# Walking a nanobody across a YHS domain, one mutant at a time

Let's begin with the surface the binder covers. The target is a YHS domain-containing protein from Actinomycetes, and the patch we care about has three parts. At its centre is a loop running from P34 to S39, with M36 standing out as a large, greasy side chain. On one side lies a helical face with A66, P69 and M70, and close to it the chain's end at Q77 and Y78. On the other side is a shallow, mostly nonpolar pocket formed by P22, A23, A24, L30 and V42, with the acidic residues E28 and E45 nearby.

Target sequence: MAHEHNHDHGHEHAHGGHSHTPAAAPGEELAQCPVMPGSMAVKAEAEAAGLVREYEGTTYYLCCDACAPMFDADPAQYVGA

The binder is a nanobody, numbered sequentially along the chain shown.

Starting binder sequence: QVQLQESGGGLVQPGGSLRLSCAASGSISSNHMMGWYRQTPGNQRELVATINDYYPPFYADSLKGRFTISRENAENTVYLQMNSLKPEDTAIYYCKYHEESEYYRPAEYWGQGTQVTVSS

Predicted starting complex, target first:
């Protein structure tokens, strides 16, 4: 009870109308792109753009148009990382 | 913002060589993918080659080992060495920069293009 607490509403909201752009809007799901591992793909956008692949029972979501031919040419190269 | 400056295009005889350059400047991410595309009138841009920080360069199968992409680390410049050029390689060549982003909406930037003409 002693911890009635301090809600943690510091000044992090003071980013001048800017928030960290969330990786996804509410309800959007993300997946790491195997071709560019520091980037996330929005699953729904990847599906709409034809950037989804199945390989060895796993579904992969790609973040860009060049990623698709790269993945298709040698999926094993990208999934083993 | 990223700006791309392409150079190195021109007129060359079949069997000849050209080296294209693309210098990226502005807000360069620590990891990114750069690549070359080409386009002929009435057609979609065709991927030629890409290079990133994670994997060996990628080349479209239609090139049959005639082109090499490379990068000069300190200057964010990529090159496309094109050897054994054929008339069918005639196109506008575009550089593309694809930034890596933790925020799932990475920006893409295109150069203005440089004309390569292979003609006897």
């Amino acid at each position: 009870m002693a911890h009635e607490h301090n809600h943690d509403h510091g000044h992090e909201h003071a980013h001048g109308g800017h928030s960290h752009t969330p990786a996804a809007a509410p309800g959007e799901e993300l997946a790491q792109c195997p071709v560019m591992p520091g980037s996330m793909a929005v699953k729904a956008e990847a599906e709409a753009a034809g950037l989804v692949r199945e390989y060895e029972g796993t579904t992969y979501y790609l973040c860009c148009d060049a990623c698709a031919p790269m993945f298709d040419a040698d999926p094993a190269q990208y999934v083993g990382a | 913002q990223v700006q791309l400056q392409e150079s190195g295009g021109g007129l060359v005889q079949p069997g000849g060589s050209l080296r294209l350059s693309c210098a990226a400047s502005g807000s360069i991410s620590s990891n990114h993918m750069m690549g070359w595309y080409r386009q002929t009138p009435g057609n979609q841009r065709e991927l030629v080659a890409t290079i990133n920080d994670y994997y060996p360069p990628f080349y479209a199968d239609s090139l049959k080992g005639r082109f090499t992409i490379s990068r000069e680390n300190a200057e964010n410049t990529v090159y496309l060495q094109m050897n054994s050029l054929k008339p069918e390689d005639t196109a506008i060549y575009y550089c593309k920069y694809h930034e890596e982003s933790e925020y799932y909406r990475p920006a893409e930037y295109w150069g203005q293009g440089t004309q390569v003409t292979v003609s006897s």

In the starting model, CDR2 covers the helical face and the P34–P37 end of the loop, using Y54, Y55 and F58. CDR3 crosses the central loop with H98 and E100, fills the pocket with Y104, and pairs R105 with E28 and E45. Everything here, structures and outcomes alike, comes out of a computer; nobody has measured any of it at the bench. Each mutant is compared with the current lead, which at first is this starting binder. As I introduce each one, try to guess how it fares.

1. The first mutant carries Y54R and Y55I in CDR2 and S101H in CDR3. In the current lead, Y54 rests on P37. Y55 packs against V35, Q77 and Y78, and its side chain hydrogen-bonds to the backbone of P34. S101 makes only light contact around G38, S39 and M40. When these mutations are applied together, contact with the target is predicted to weaken, so the lead stays. The model can't place the new side chains reliably, so there are no new contacts to read. One plausible factor is that isoleucine has neither the ring nor the hydroxyl that Y55 uses, but three changes came together and none can be singled out.

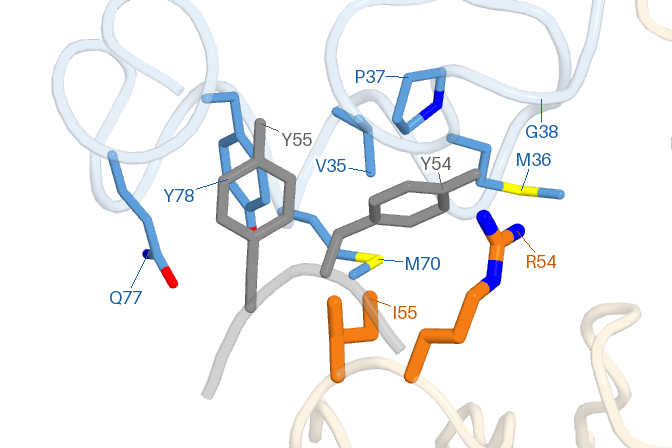
Close-up of Y55I and Y54R, with the old side chains in gray, the new ones in orange and target residues including V35, P37, Q77 and Y78 in blue. The close-ups each come from a single predicted structure, whose polar contacts are dashed; only those that persist from model to model count as bonds in the text.

2. Consider Y55S with Y104R. Y55 has the contacts just described, while Y104 sits in the pocket against P22, A23, A24, L30 and V42. Relative to the current lead, the predicted affinity is lowered, and the lead is kept. S55 now has no lasting contact with the target, and R104 only grazes M40. N52 also loses its hydrogen bond to the backbone of V35, although the backbone of S101 gains one with M40 and P106 gains packing on C63. Probably a charged arginine is a poor replacement for an aromatic ring in a largely nonpolar pocket.

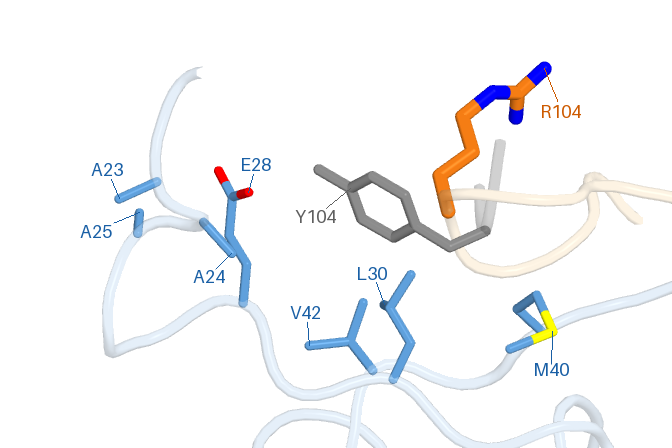
Close-up of Y104R beside target residues A23, A24, E28, L30, M40 and V42.

3. Next come Y55R, E100Q and Y104N. The two tyrosines hold the same places as before, and E100 packs on M36 and G38, with its side chain hydrogen-bonded to the backbone of G38. Tagged with these three mutations, the binder is expected to bind the target less readily, and the current lead stands. None of the three new side chains gets a dependable position, so the contacts can't explain the result. My inference is that losing two aromatic side chains at once costs nonpolar packing; what E100Q contributes is unknown.

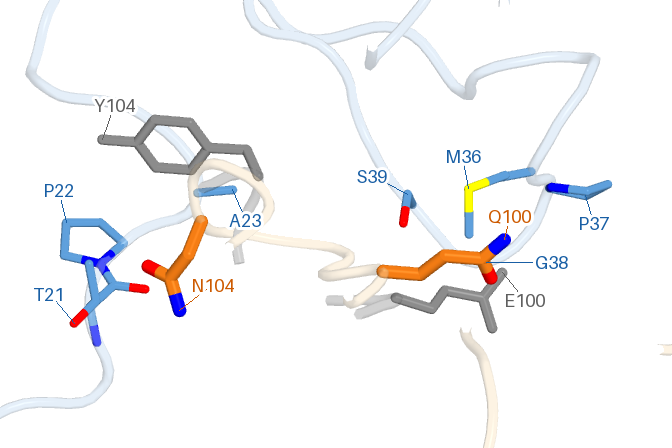
Close-up of Y104N and E100Q, with the variant laid onto the earlier design's pose, near target residues P22, A23, M36, G38 and S39.

4. Here we pair Y55L with F58E, both in CDR2. Y55 is as before, and F58 packs on P69 and M70 of the helical face. As a result of the two mutations, computed affinity decreases, and by a large margin; the lead doesn't change. Again the new side chains can't be placed with confidence. A likely contributor is the negative charge that glutamate brings to a greasy spot, though this mutant can't separate that from the loss of Y55.

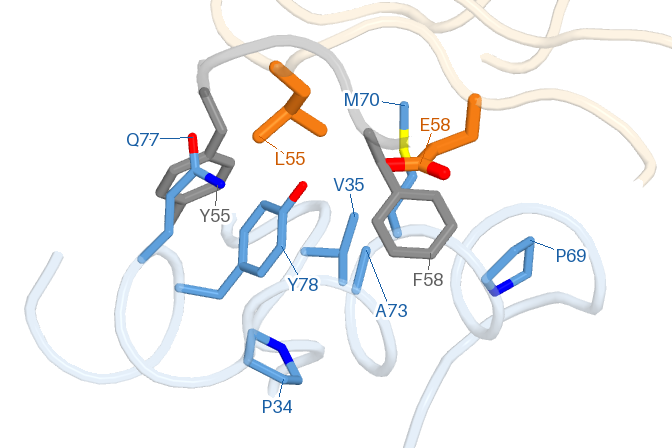
Close-up of Y55L and F58E near target residues P34, V35, P69, M70, Q77 and Y78.

5. Now a single mutation, F58R, at the same phenylalanine on P69 and M70. Modelled with the target, this mutant is seemingly a much weaker binder, and we keep the lead we had. R58 has no trustworthy placement either. This time nothing else changed, so the predicted loss belongs to F58R itself. The simplest reading is that a charged side chain doesn't suit this nonpolar surface.

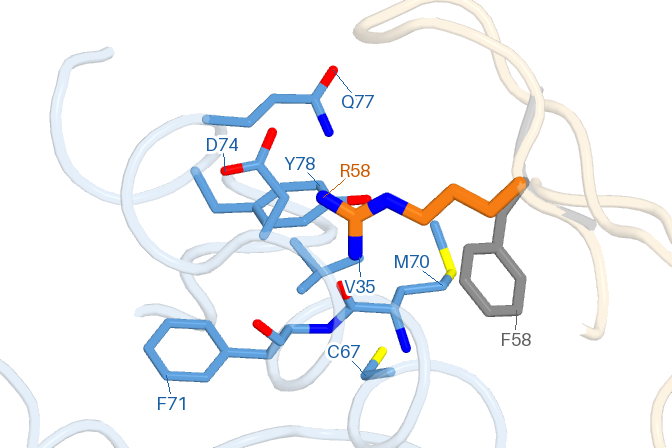
Close-up of F58R, with the variant laid onto the earlier design's pose, near target residues V35, M70, F71, Q77 and Y78.

6. Both mutations are now in CDR3: H98Y and Y104G. H98 packs on M36 and C64, and Y104 fills the pocket. Once this mutant is adopted, the binder is predicted to hold the target more tightly, so it becomes the current lead. Y98 keeps M36 and C64 and adds A66, while G104 retains only faint contact with S39, M40 and V42. Elsewhere, Y55 gains P37, P106 gains M36, and the backbones of S101 and M40 hydrogen-bond. The larger aromatic ring at 98 may more than repay the emptied pocket, but the two mutations weren't tested apart.

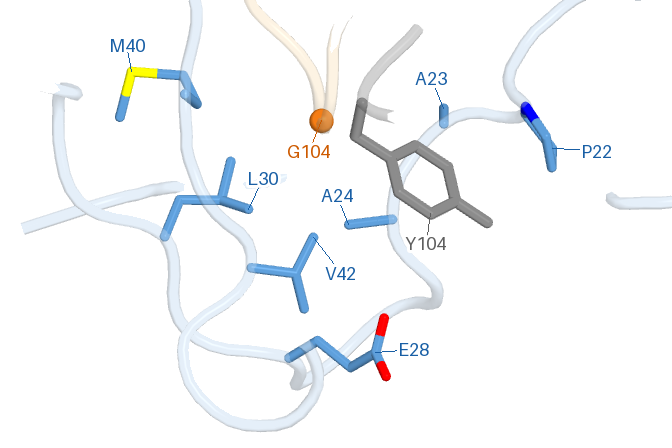
Close-up of Y104G beside target residues P22, A23, A24, L30, M40 and V42.

7. From this new lead, take Y103R and G104S. Y103 only brushes L30 and M40, and G104 has the faint contacts just mentioned. When the pair is applied, contact with the target should persist much as it was; the prediction is about level, and the lead isn't replaced. R103 now packs on A23, and the backbone of S104 hydrogen-bonds with that of M40. Serine is still small, so it presumably leaves most of the pocket unfilled.

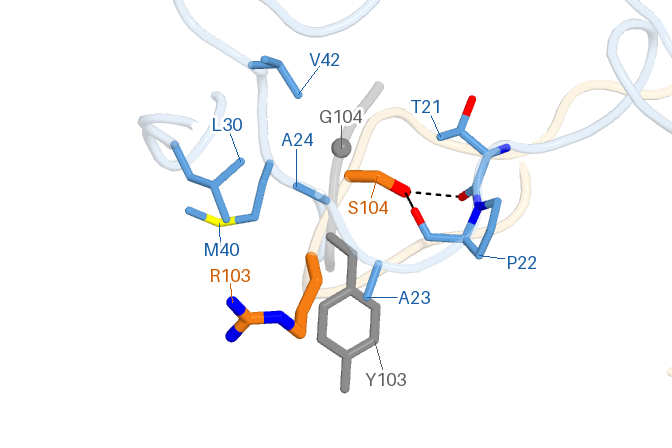
Close-up of Y103R and G104S near target residues A23, A24, L30, M40 and V42.

8. Consider Y98L with S101A. Y98 packs on M36, C64 and A66; S101 uses its backbone to hydrogen-bond with S39 and with the backbone of M40. Relative to the current lead, modelled affinity is lowered severely, and the lead survives. L98 keeps only M36, and A101 keeps its bond to S39 but not the one to M40. L47 also loses A66, and R105 loses its salt bridge with E45, while Y103 picks up L30. Leucine is nonpolar but has no aromatic ring, which may be why it covers less here; S101A could share the blame.

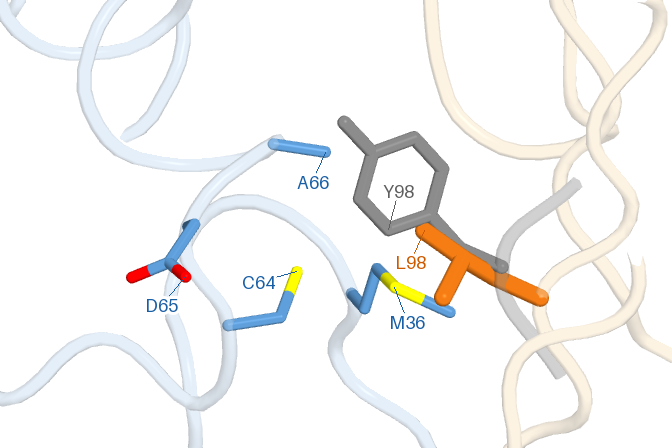
Close-up of Y98L near target residues M36, C64, D65 and A66.

9. This mutant combines N52S, Y54N and S101G. N52 just reaches V35, Y54 packs on P37, and S101 has its two backbone hydrogen bonds. So tagged, the binder is predicted to bind the target less readily, and the lead carries on. S52 has no steady contact, N54 still reaches P37, and G101 loses both hydrogen bonds. Y55 lets go of P37 as well. Glycine's extra flexibility could make those backbone bonds harder to hold, but the three mutations can't be untangled.

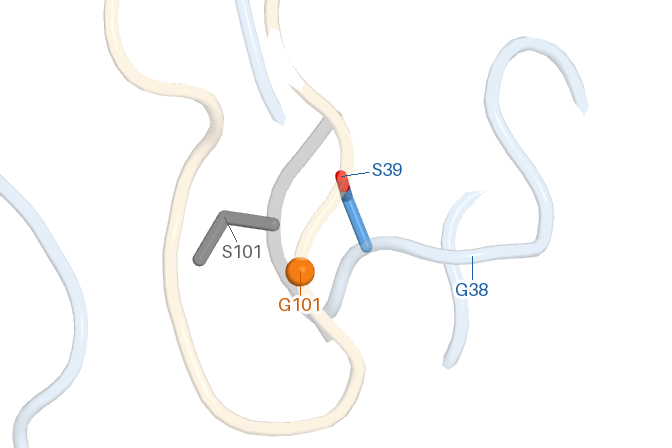
Close-up of S101G beside target residues G38 and S39.

10. Now F58Y and S101N. F58 packs on P69, M70 and A73, and S101 is bonded through its backbone as before. As a result of these mutations, affinity is predicted to increase, and this mutant takes over as the current lead. Y58 keeps exactly the packing F58 had. N101 keeps both backbone hydrogen bonds and adds contact with T21. The longer polar side chain of asparagine may account for that added reach; the contacts reveal no separate benefit from F58Y.

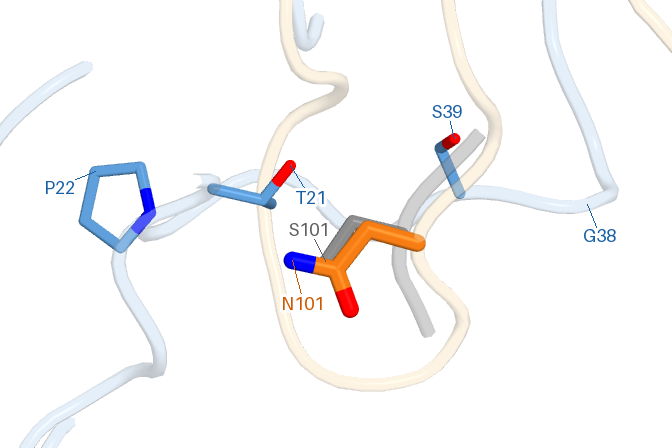
Close-up of S101N near target residues T21, P22, G38 and S39.

11. Two earlier residues return: Y98H and N101S. Y98 packs on M36, C64 and A66, while N101 touches T21 and holds its backbone bonds to S39 and M40. Modelled in complex, this mutant is seemingly a weaker binder, so the lead remains. H98 keeps only C64, and S101 loses T21 but keeps the backbone bonds. N52 and Y54 gain M36, and the side chain of E100 bonds to the backbone of G38; against that, 104 and 105 lose backbone bonds with M40, and P106 leaves M36. Histidine's smaller ring plausibly covers less than tyrosine's, though N101S came with it.

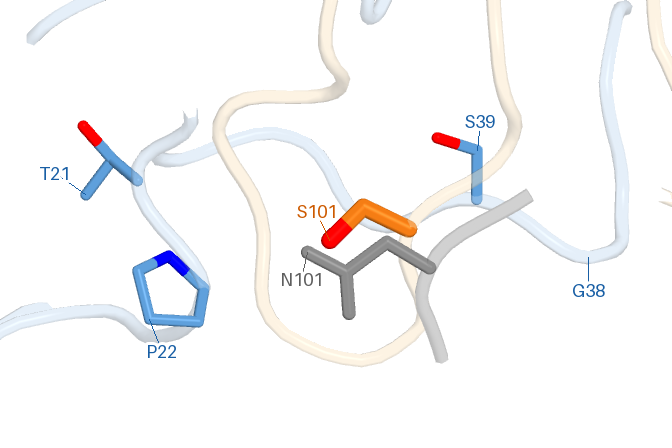
Close-up of N101S near target residues T21, P22, G38 and S39.

12. Next, Y54L, N101A and G104E. Y54 packs on P37, N101 has the contacts just listed, and the backbone of G104 bonds with that of M40. Once this mutant is adopted, the binder is expected to grip the target more loosely, and we return to the lead. L54 still packs on P37. A101 loses T21 and the M40 bond, E104 merely skims S39 and M40, and Y55 gives up V35. A charged glutamate probably gains little from this mostly nonpolar pocket, but its share of the loss is unresolved.

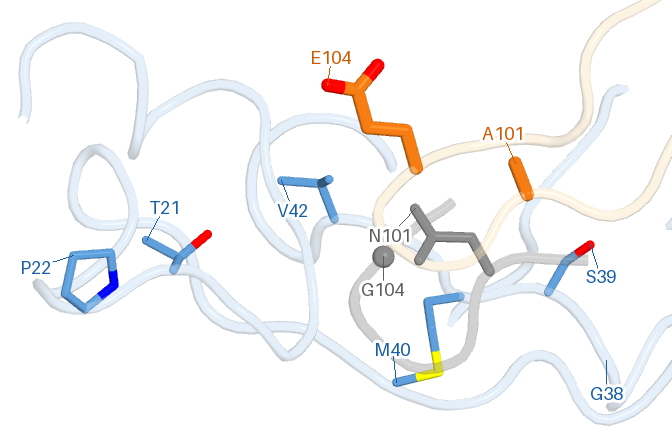
Close-up of N101A and G104E near target residues T21, G38, S39, M40 and V42.

13. The next trio is N52S, Y103R and G104Y. N52 lightly touches V35 and M70, Y103 does the same with A24, L30 and M40, and G104 has its backbone bond to M40. When all three are applied, contact with the target is predicted to strengthen, and we have a new current lead. Y104 packs into the pocket against P22, A23, A24, L30 and V42, and also meets E28 through both packing and a hydrogen bond, while keeping the M40 bond. R103 touches what Y103 touched, and S52 has no steady contact. P106 gains S39, and R105 drops a backbone bond with M40. Tyrosine's mix of ring and hydroxyl seems to suit a nonpolar pocket with a glutamate beside it.

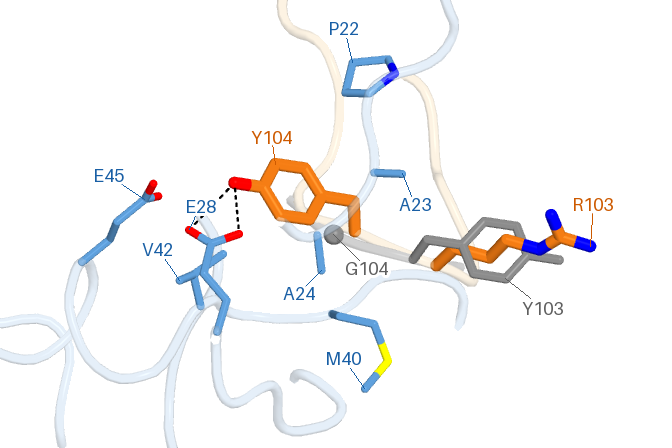
Close-up of G104Y and Y103R near target residues P22, A23, A24, E28, M40 and V42.

14. A single mutation again: E100G. E100 packs on M36 and G38. Relative to the current lead, predicted affinity is raised, and E100G is carried forward. G100 itself now makes only slight contact with M36, G38 and S39. Its neighbours do more: N31 packs on G38 and bonds through its side chain to that residue's backbone, and Y54 adds M36. Removing the bulk of glutamate may give these residues room, and here the gain can be assigned to the one mutation.

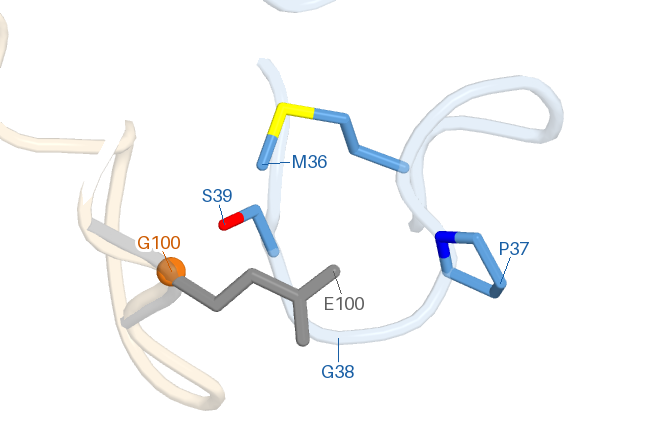
Close-up of E100G near target residues M36, P37, G38 and S39.

15. Consider Y54F with E102L. Y54 now packs on M36, P37 and G38, and the backbone of E102 hydrogen-bonds with that of G38. Tagged this way, the binder is predicted to bind the target about as before, so the lead isn't displaced. F54 keeps M36 and P37 but not G38; L102 keeps its backbone bond and packs on G38. P106 loses M36. Phenylalanine retains the aromatic ring, which may be most of what position 54 needs.

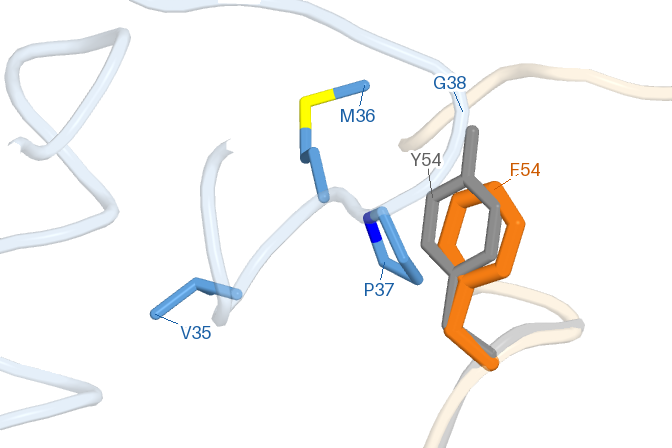
Close-up of Y54F near target residues V35, M36, P37 and G38.

16. This mutant has Y55L, Y98V and N101F. Y55 packs on V35, P37, Q77 and Y78, with side-chain bonds to the backbones of P34 and Y78. Y98 packs on M36, C64 and A66 and hydrogen-bonds to D65. N101 bonds through its side chain to the backbone of P22, and through its own backbone to G38 and S39. As a result of the three mutations, computed affinity decreases sharply, and the lead holds its place. The whole binder shifts in the model. L55 keeps only V35 and Y78, V98 only M36 and C64, and F101 barely reaches the loop; Y54 loses M36, and Y104 loses E28. None of the replacements can make the side-chain hydrogen bonds of the residues they replace, a likely part of the loss.

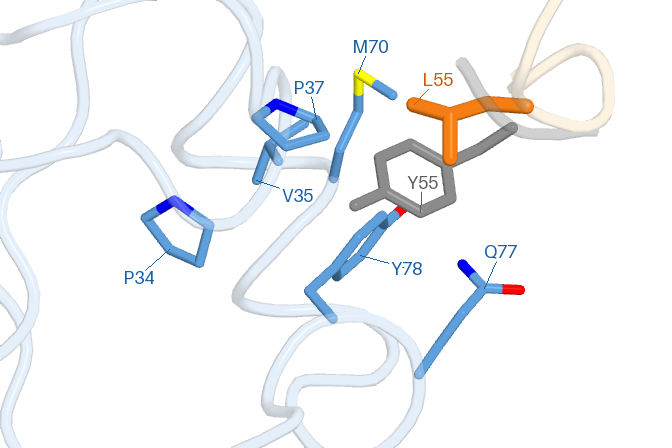
Close-up of Y55L near target residues P34, V35, P37, Q77 and Y78.

The best design overall is therefore the E100G mutant, predicted to be far better than the starting binder. It differs from the start by N52S, F58Y, H98Y, E100G, S101N and Y103R, and has the original tyrosine back at 104.

Best binder sequence: QVQLQESGGGLVQPGGSLRLSCAASGSISSNHMMGWYRQTPGNQRELVATISDYYPPYYADSLKGRFTISRENAENTVYLQMNSLKPEDTAIYYCKYYEGNERYRPAEYWGQGTQVTVSS

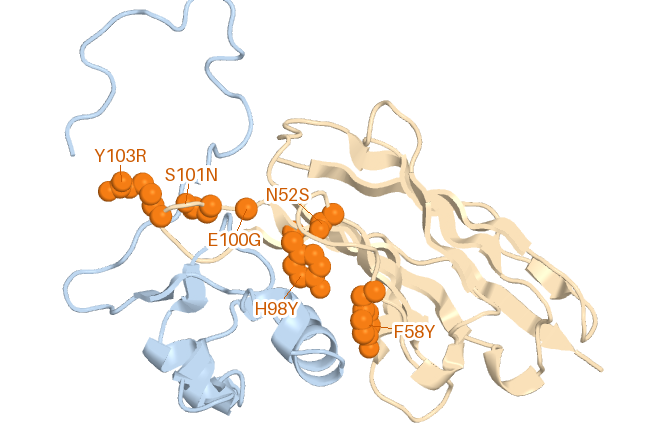
The whole final complex, with the target in pale blue, the binder in pale orange and the side chains that differ from the start as orange spheres.

So what does this target want from a binder? The predictions favor aromatic side chains over its nonpolar patches. At 58, facing P69 and M70, phenylalanine and tyrosine both serve, while arginine alone was enough for a large predicted loss. At 55, every replacement for tyrosine fared worse, though always alongside other mutations. At 98, tyrosine looks better than histidine, leucine or valine, with the same caution. At 104, tyrosine suits the pocket beside E28; arginine, asparagine and glutamate all appeared in weaker mutants, while glycine and serine were tolerated in some backgrounds. At 54, an aromatic ring seems sufficient.

Around the central loop, the predictions favor a small residue at 100, where glycine won on its own, and asparagine at 101, though its benefit was never isolated. The target's acidic residues also invite positive partners: in the best model K96 pairs with D65 and R105 with E45, although neither was mutated. E108 sits close to D65 with the same charge, so a neutral residue there would be a reasonable thing to test. Above all, avoid putting charge against the P69 and M70 face, and be wary of trading away several tyrosines at once.